Biochemist: The target is a CRISPR-associated protein Cas6 C-terminal domain-containing protein from Campylobacterales.

Target sequence: MYYQFYEHKNDYHKYRLDFELNKSYYDFNFYLFCDAVSSLPIIISAFHFLLTKQGLGKECKKISDFKIFVNDEECYKNNRIVLPENYTKNITINEIYENIILECIMPLRIKQKNQFVRAENLDLKTLINSIYQRQMRLLGREYKKFPYEIKGEITKRNLYFKDLMRLSNRQNTTMQIGGLMGNMEIRGLSKECYEVLKLGEIIGVGKQCVFGLGKIQIKEFNG

Starting minibinder: MDEDDINGFGGVVNRRKFRYWKIRLIVKPPKGMSSREEALLLSDQALDIVERKDPKEVLKPLQ

Co-folded model of the target and the binder:
Amino acid sequence: MYYQFYEHKNDYHKYRLDFELNKSYYDFNFYLFCDAVSSLPIIISAFHFLLTKQGLGKECKKISDFKIFVNDEECYKNNRIVLPENYTKNITINEIYENIILECIMPLRIKQKNQFVRAENLDLKTLINSIYQRQMRLLGREYKKFPYEIKGEITKRNLYFKDLMRLSNRQNTTMQIGGLMGNMEIRGLSKECYEVLKLGEIIGVGKQCVFGLGKIQIKEFNG
Amino acid sequence: MDEDDINGFGGVVNRRKFRYWKIRLIVKPPKGMSSREEALLLSDQALDIVERKDPKEVLKPLQ
Repeated sequence: MYYQFYEHKNDYHKYRLDFELNKSYYDFNFYLFCDAVSSLPIIISAFHFLLTKQGLGKECKKISDFKIFVNDEECYKNNRIVLPENYTKNITINEIYENIILECIMPLRIKQKNQFVRAENLDLKTLINSIYQRQMRLLGREYKKFPYEIKGEITKRNLYFKDLMRLSNRQNTTMQIGGLMGNMEIRGLSKECYEVLKLGEIIGVGKQCVFGLGKIQIKEFNG
Repeated sequence: MDEDDINGFGGVVNRRKFRYWKIRLIVKPPKGMSSREEALLLSDQALDIVERKDPKEVLKPLQ
């Protein structure tokens, strides 16, 4: 049985990693989007194989102390995987906010006119359009212009470029994965603009989200 | 604009065509493995195992 999105003719990956560094344990989130959700049992089996049979790191150390969750429910106990009966999860937005702080948790790599956007040049329109285009591609759709007016303004900008390297464990090579870090205060968001930014927290923003880049975190405030 | 775009903007409205799963792994690292570089290596291994062409090697524990 072939992996579903590996055999897909479309090269656009419908998944991403989400991980945090500098913890005493590894905390990894792996998101499956749209039609890739049907691969859930195979992906969990693959992670279990990695931890218990193949082993982690260059020394292939097998792991016995781990937990696996699906949508916040623990699904691995007594060497058995029990998947939740309700597979579908949708994005839920309980309240609309006009004002946010957007934190770049992992480097943000947005292209505009075939160039990566610099810290001083990132604007709200570019940010929202980047997320909306990613949404369209995850849904298997062609380019579609964001259908609402861009409402809101970046009122504080604390962005900088951070240069990073990444090892590829397949070929033990390095990749340049630098991008924008820091935060922005954004005020005056419309409902639609706020909703797209919240989608960005789930799907990631910009290029190379599959490798964990483009992770953002939103903190709402009244103001 | 089509119906799918509108369904993404209704507050608590269900985004019917944007579904996802979140798989979370919490792993206590082996002794001597805790650097940032090792965490990135783990993420590469996770992607490699997910992208394998022959899943028969990985299906045994679940089937």

Structural biologist: Every structure and outcome here is a computed prediction, not a measurement.

Biochemist: Imagine the starting binder with Ile23Phe/Leu25Val/Leu41Met. How does its affinity compare?

Structural biologist: Strand residues Ile23 and Leu25 pair with the target's backbone and touch its Phe47, while helical Leu41 meets its Gly57. Predicted affinity is lower, so the start remains the working design. No reliable pose emerges, and no single substitution can be blamed.

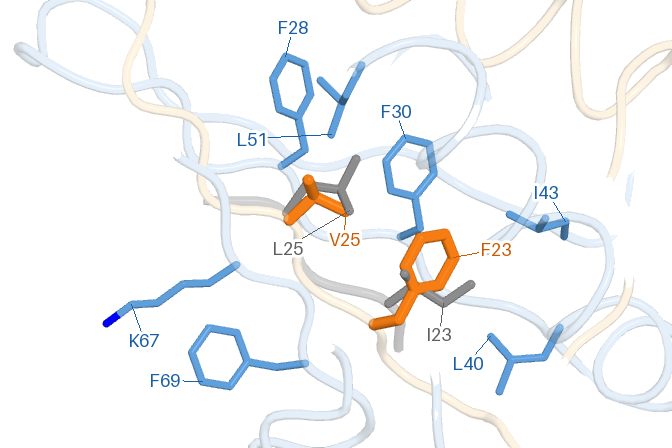
Ile23Phe/Leu25Val near target Phe28 and Phe30, with old side chains gray, new ones orange and target residues blue. Dashes in these pictures mark polar contacts in a single prediction; the text goes by what most predictions agree on, which may be fewer bonds.

Biochemist: Should Ile6Phe bind worse than the working design?

Structural biologist: Loop residue Ile6 only grazes target Tyr148. Predicted binding is about the same. Phenylalanine also just brushes that tyrosine, so its bulk probably goes unused.

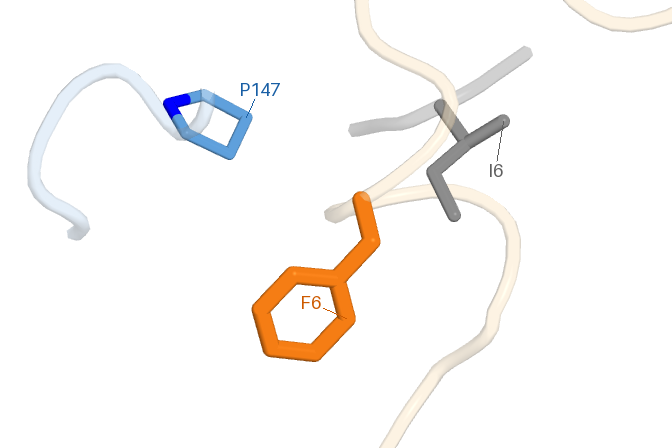
Ile6Phe near target Pro147.

Biochemist: Is Asp48Ile deleterious?

Structural biologist: Asp48, in the first helix, forms a salt bridge with target Arg170. The substitution is modelled as neutral. Isoleucine still touches Arg170, suggesting the charge pair is dispensable.

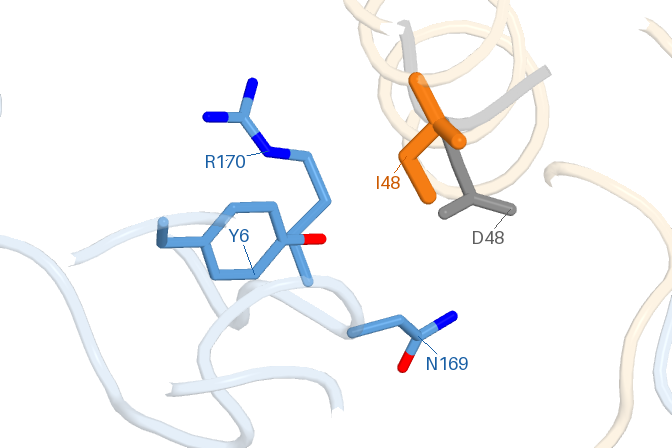
Asp48Ile beside target Asn169 and Arg170.

Biochemist: Does Leu42Ala leave binding increased, decreased or unchanged?

Structural biologist: Leu42, in the same helix, rests against target Tyr26, Phe28 and Leu56. Predicted binding is greatly increased, making this the working design. Alanine keeps those partners, so the smaller side chain may relieve crowding and let the helix settle.

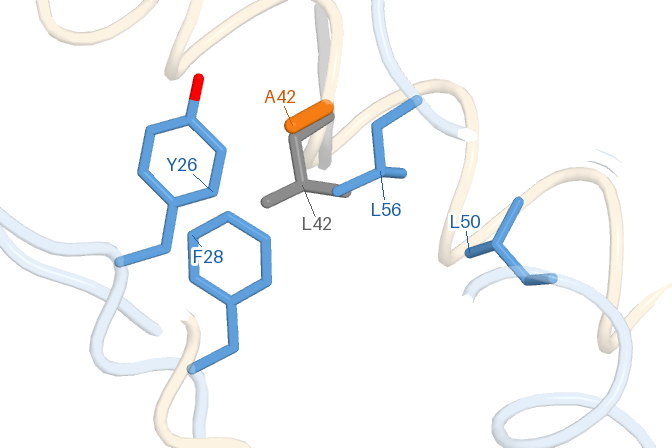
Leu42Ala among target Tyr26, Phe28 and Leu56.

Biochemist: Does Phe9Leu gain or lose affinity?

Structural biologist: Loop residue Phe9 has no stable partner in the working design. Computed affinity hardly moves. Leucine touches target Lys191 and hydrogen-bonds to it through its own backbone, to no apparent benefit.

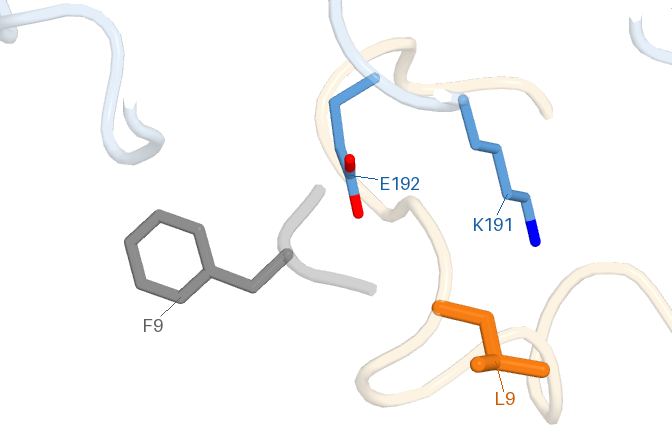
Phe9Leu near target Lys191 and Glu192.

Biochemist: Suppose only Trp21Tyr differs. How does affinity compare?

Structural biologist: Strand residue Trp21 pairs with target Leu32 and contacts its Val37, Leu40 and Pro84, among others. Predicted affinity is comparable. Tyrosine reaches fewer residues but preserves the backbone pairing, which may matter more than ring size.

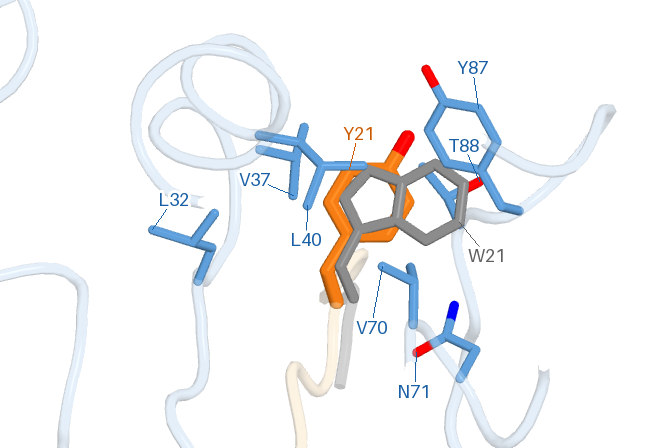
Trp21Tyr among target Leu32, Val37 and Leu40.

Biochemist: Should we expect Glu38Phe to bind worse?

Structural biologist: Glu38, in the first helix, skims target Tyr26, Gly57 and Lys58. The design is predicted to bind better and is carried forward. The ring lies against target Tyr26, Phe28 and Leu56, a hydrophobic patch that probably suits it better than a carboxylate.

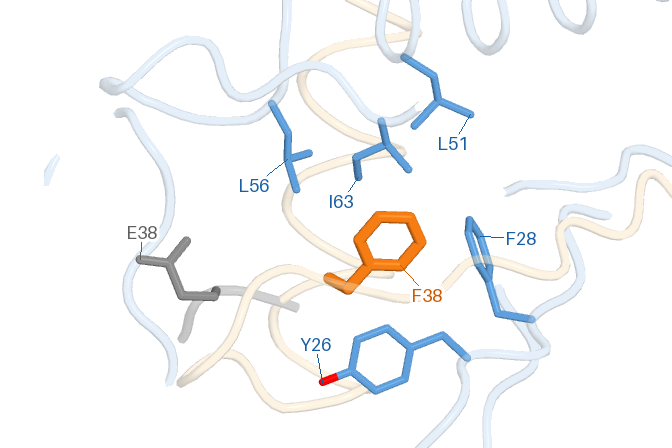
Glu38Phe beside target Tyr26, Phe28 and Leu56.

Biochemist: Does Val13Ile/Arg19Lys/Pro61Ser harm binding?

Structural biologist: These loop residues touch target Ile91, Thr88 and Ile81, respectively. The combination is predicted to be neutral. The first two substitutions are conservative and keep their contacts, while serine trades packing on Ile81 for a hydrogen bond to target His48, perhaps an even exchange.

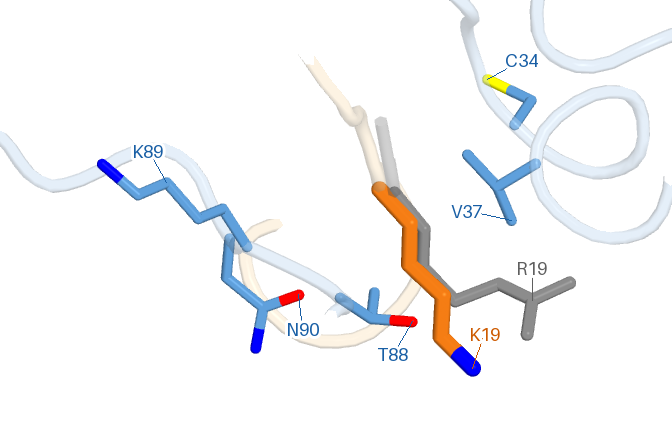
Arg19Lys near target Cys34 and Thr88.

Biochemist: How would you classify the effect of Asp48Phe?

Structural biologist: Asp48 now has no persistent target contact. Computed binding is sharply decreased. The ring reaches target Phe5, and hydrogen bonds to target Gly55, Ile93 and Gln135 disappear elsewhere. Since isoleucine is tolerated here in an earlier design, bulk seems a likelier cause than lost charge.

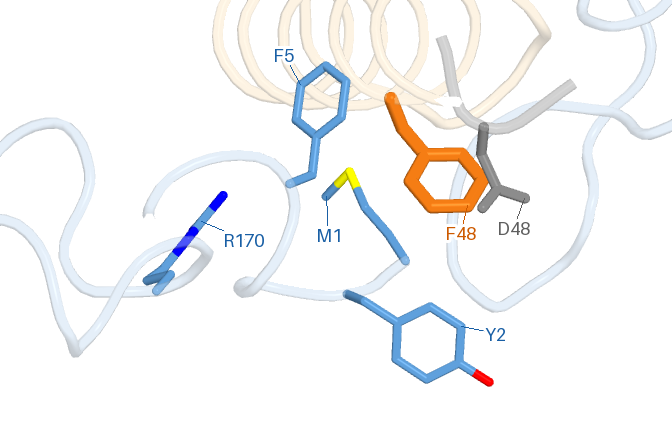
Asp48Phe near target Phe5 and Arg170.

Biochemist: Is affinity gained or lost with Pro30Ile?

Structural biologist: Pro30, in the loop after the strand, lightly brushes target Leu56, Lys61 and Ile63. The design gains predicted affinity and becomes the working design. Isoleucine packs against Ile63, and its backbone hydrogen-bonds to target Tyr26. Removing proline's ring frees an amide and may let the loop fit better.

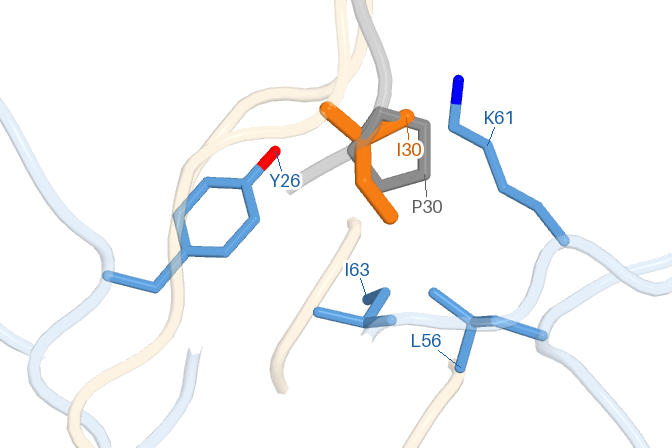
Pro30Ile beside target Tyr26 and Ile63.

Biochemist: Picture that design with Trp21Asn. What happens to affinity?

Structural biologist: Trp21 currently contacts target Leu32, Val37, Leu40 and Tyr87. Modelled affinity is roughly unchanged, so tryptophan stays. Asparagine retains the strand pairing and hydrogen-bonds to target Thr88 and the backbones of Val37 and Tyr87, plausibly compensating for the ring.

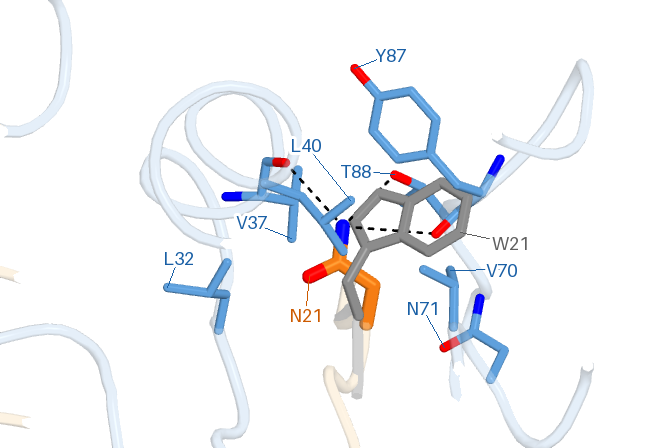
Trp21Asn among target Val37, Tyr87 and Thr88.

Biochemist: Would Phe9Arg bind less well?

Structural biologist: Phe9 here only grazes target Tyr132 and Tyr148. Binding is expected to be similar. Arginine finds no lasting partner, consistent with a loosely held loop.

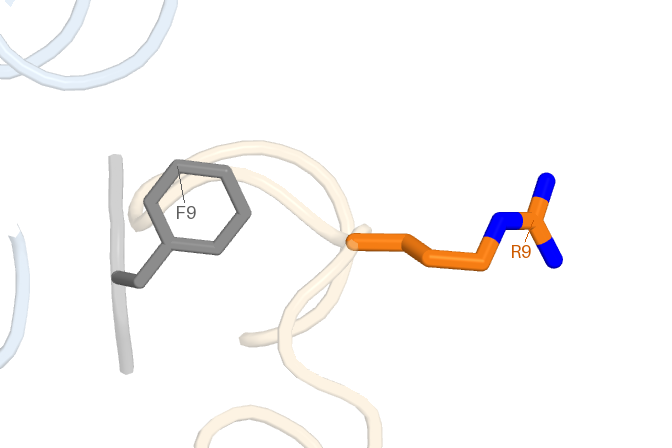
Phe9Arg, with no target residue close enough to draw.

Biochemist: Is Val12Lys/Trp21Asn/Gln45Glu detrimental?

Structural biologist: Loop residue Val12 skims target Glu195, Trp21 sits as before, and helical Gln45 contacts target Leu50 and Gly57. The combination is predicted to be advantageous, and we keep it. Lys12 has no steady partner, Asn21 hydrogen-bonds to target Val37 and Thr88, and Glu45 retains glutamine's contacts. Binder Phe9 also settles against target Ile91 and Ile93. Trp21Asn alone is neutral, so the others presumably contribute, but their shares are unclear.

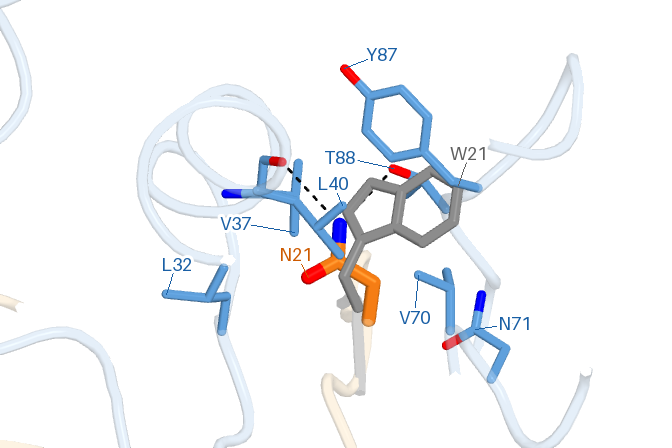
Trp21Asn near target Leu32, Val37 and Thr88.

Biochemist: With Val27Ile, does binding rise, fall or hold?

Structural biologist: Val27 ends the strand, pairing with target Tyr26 and touching its Ile63 and Phe66. Predicted binding holds. Isoleucine keeps the pairing and swaps Ile63 for target Leu51, apparently an equivalent hydrophobic contact.

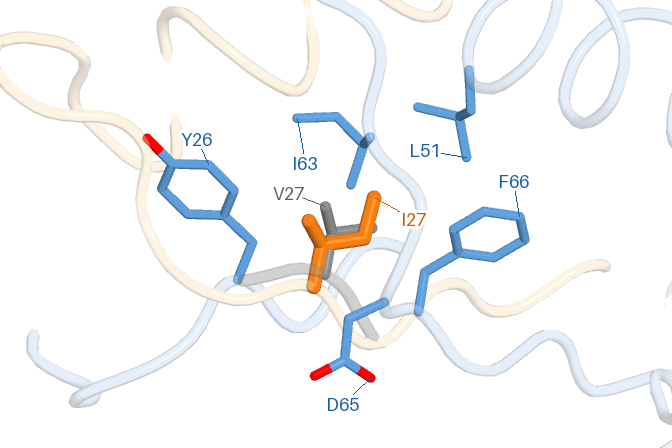
Val27Ile among target Tyr26, Leu51 and Phe66.

Biochemist: Tell me whether Glu57Ile gains or loses affinity.

Structural biologist: Glu57, in the second helix, scarcely reaches target Phe49. The design loses predicted affinity. Isoleucine meets target Ile42 while binder Val58 loses its hold on that residue and target Ser45, so the new contact may displace a better one.

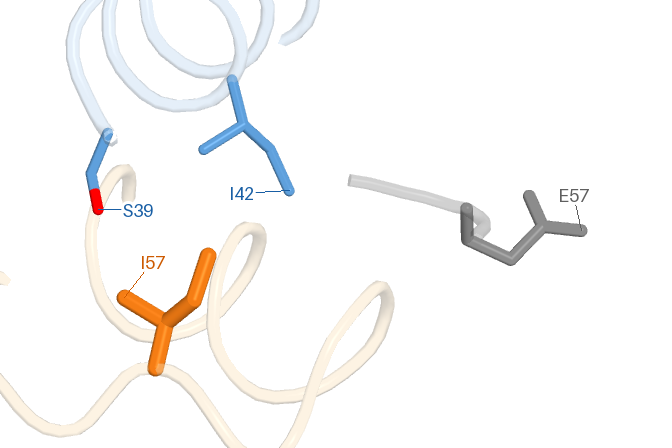
Glu57Ile near target Ser39 and Ile42.

Biochemist: If Pro55Val is the only difference, how does affinity compare?

Structural biologist: Pro55, also in the second helix, makes no consistent target contact. Computed affinity is lower. Valine reaches target Tyr3, while distant contacts with target Phe33 and Asn90 vanish. Proline may help set the helix's position, though the contacts don't establish that.

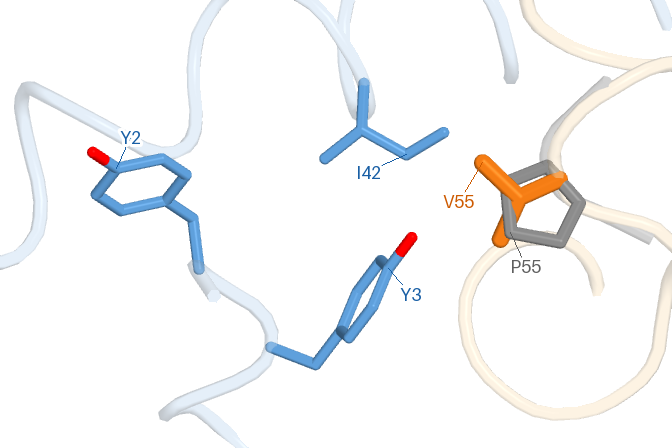
Pro55Val near target Tyr3 and Ile42.

Biochemist: Should Ile6Val/Tyr20Leu/Ile26Val bind worse?

Structural biologist: Ile6 touches target Tyr132; on the strand, Tyr20 contacts target Tyr31, Phe33 and Ile202, and Ile26 target Tyr25 and Phe69. Predicted binding is about the same. The smaller side chains shed some packing, including Tyr132, Tyr31 and Ile202, but both strand positions keep their backbone bonds, which may suffice.

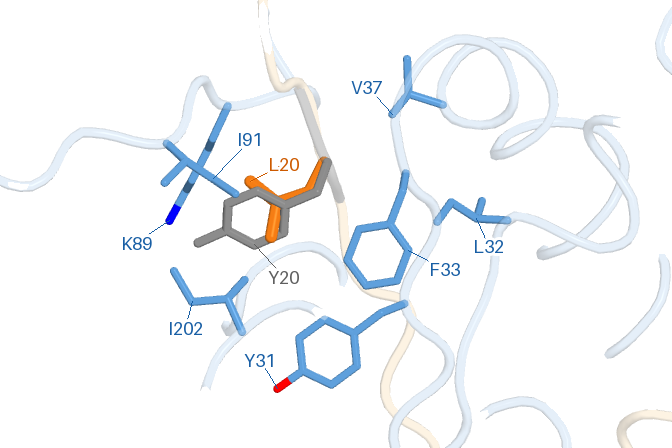
Tyr20Leu among target Tyr31, Phe33 and Ile91.

Biochemist: Is Pro61Ala deleterious?

Structural biologist: Pro61, near the binder's tail, touches target His48 and Ile81. The modelled effect is neutral. Alanine keeps the His48 contact and a backbone bond to Ile81, as serine does, so the ring seems unnecessary.

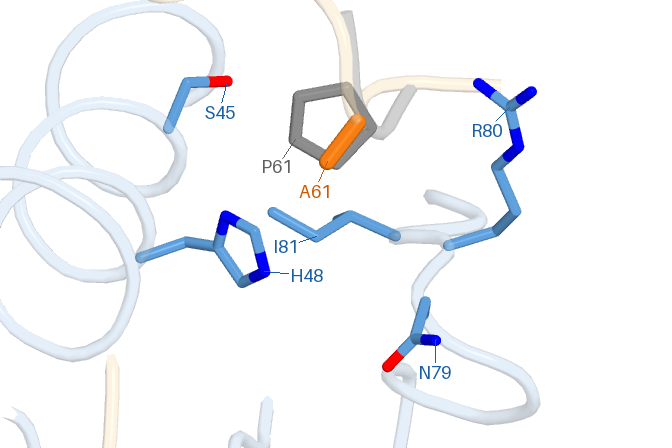
Pro61Ala beside target His48 and Ile81.

Biochemist: Which design comes out best overall?

Structural biologist: The one carrying Val12Lys/Trp21Asn/Pro30Ile/Glu38Phe/Leu42Ala/Gln45Glu, which is predicted to bind far better than the start.

Its sequence: MDEDDINGFGGKVNRRKFRYNKIRLIVKPIKGMSSREFALLASDEALDIVERKDPKEVLKPLQ

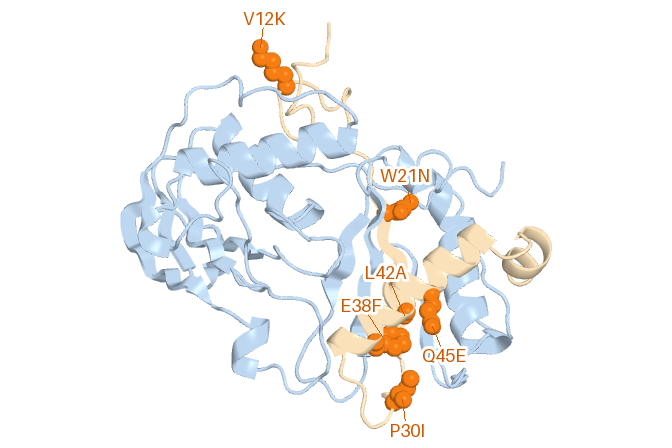
The final complex, target pale blue and binder pale orange, with side chains that differ from the start as orange spheres.

Biochemist: What does this target want from a binder?

Structural biologist: The predictions favor a strand, binder residues 20 to 27, paired with the target's backbone, with hydrophobic Ile23 and Leu25 facing target Phe47. Positions 20, 21, 26 and 27 accept the alternatives tried, all of which preserve that pairing.

Around target Tyr26, Phe28 and Leu56, they favor a small side chain at binder position 42 and an aromatic one at 38, with isoleucine rather than proline at nearby 30. Binder positions 6, 9 and 61 are permissive.

They disfavor phenylalanine at 48, valine at 55, isoleucine at 57 and the Ile23Phe/Leu25Val/Leu41Met combination. The first three each add a hydrophobic contact while others disappear, so judge any new contact by what happens across the whole interface.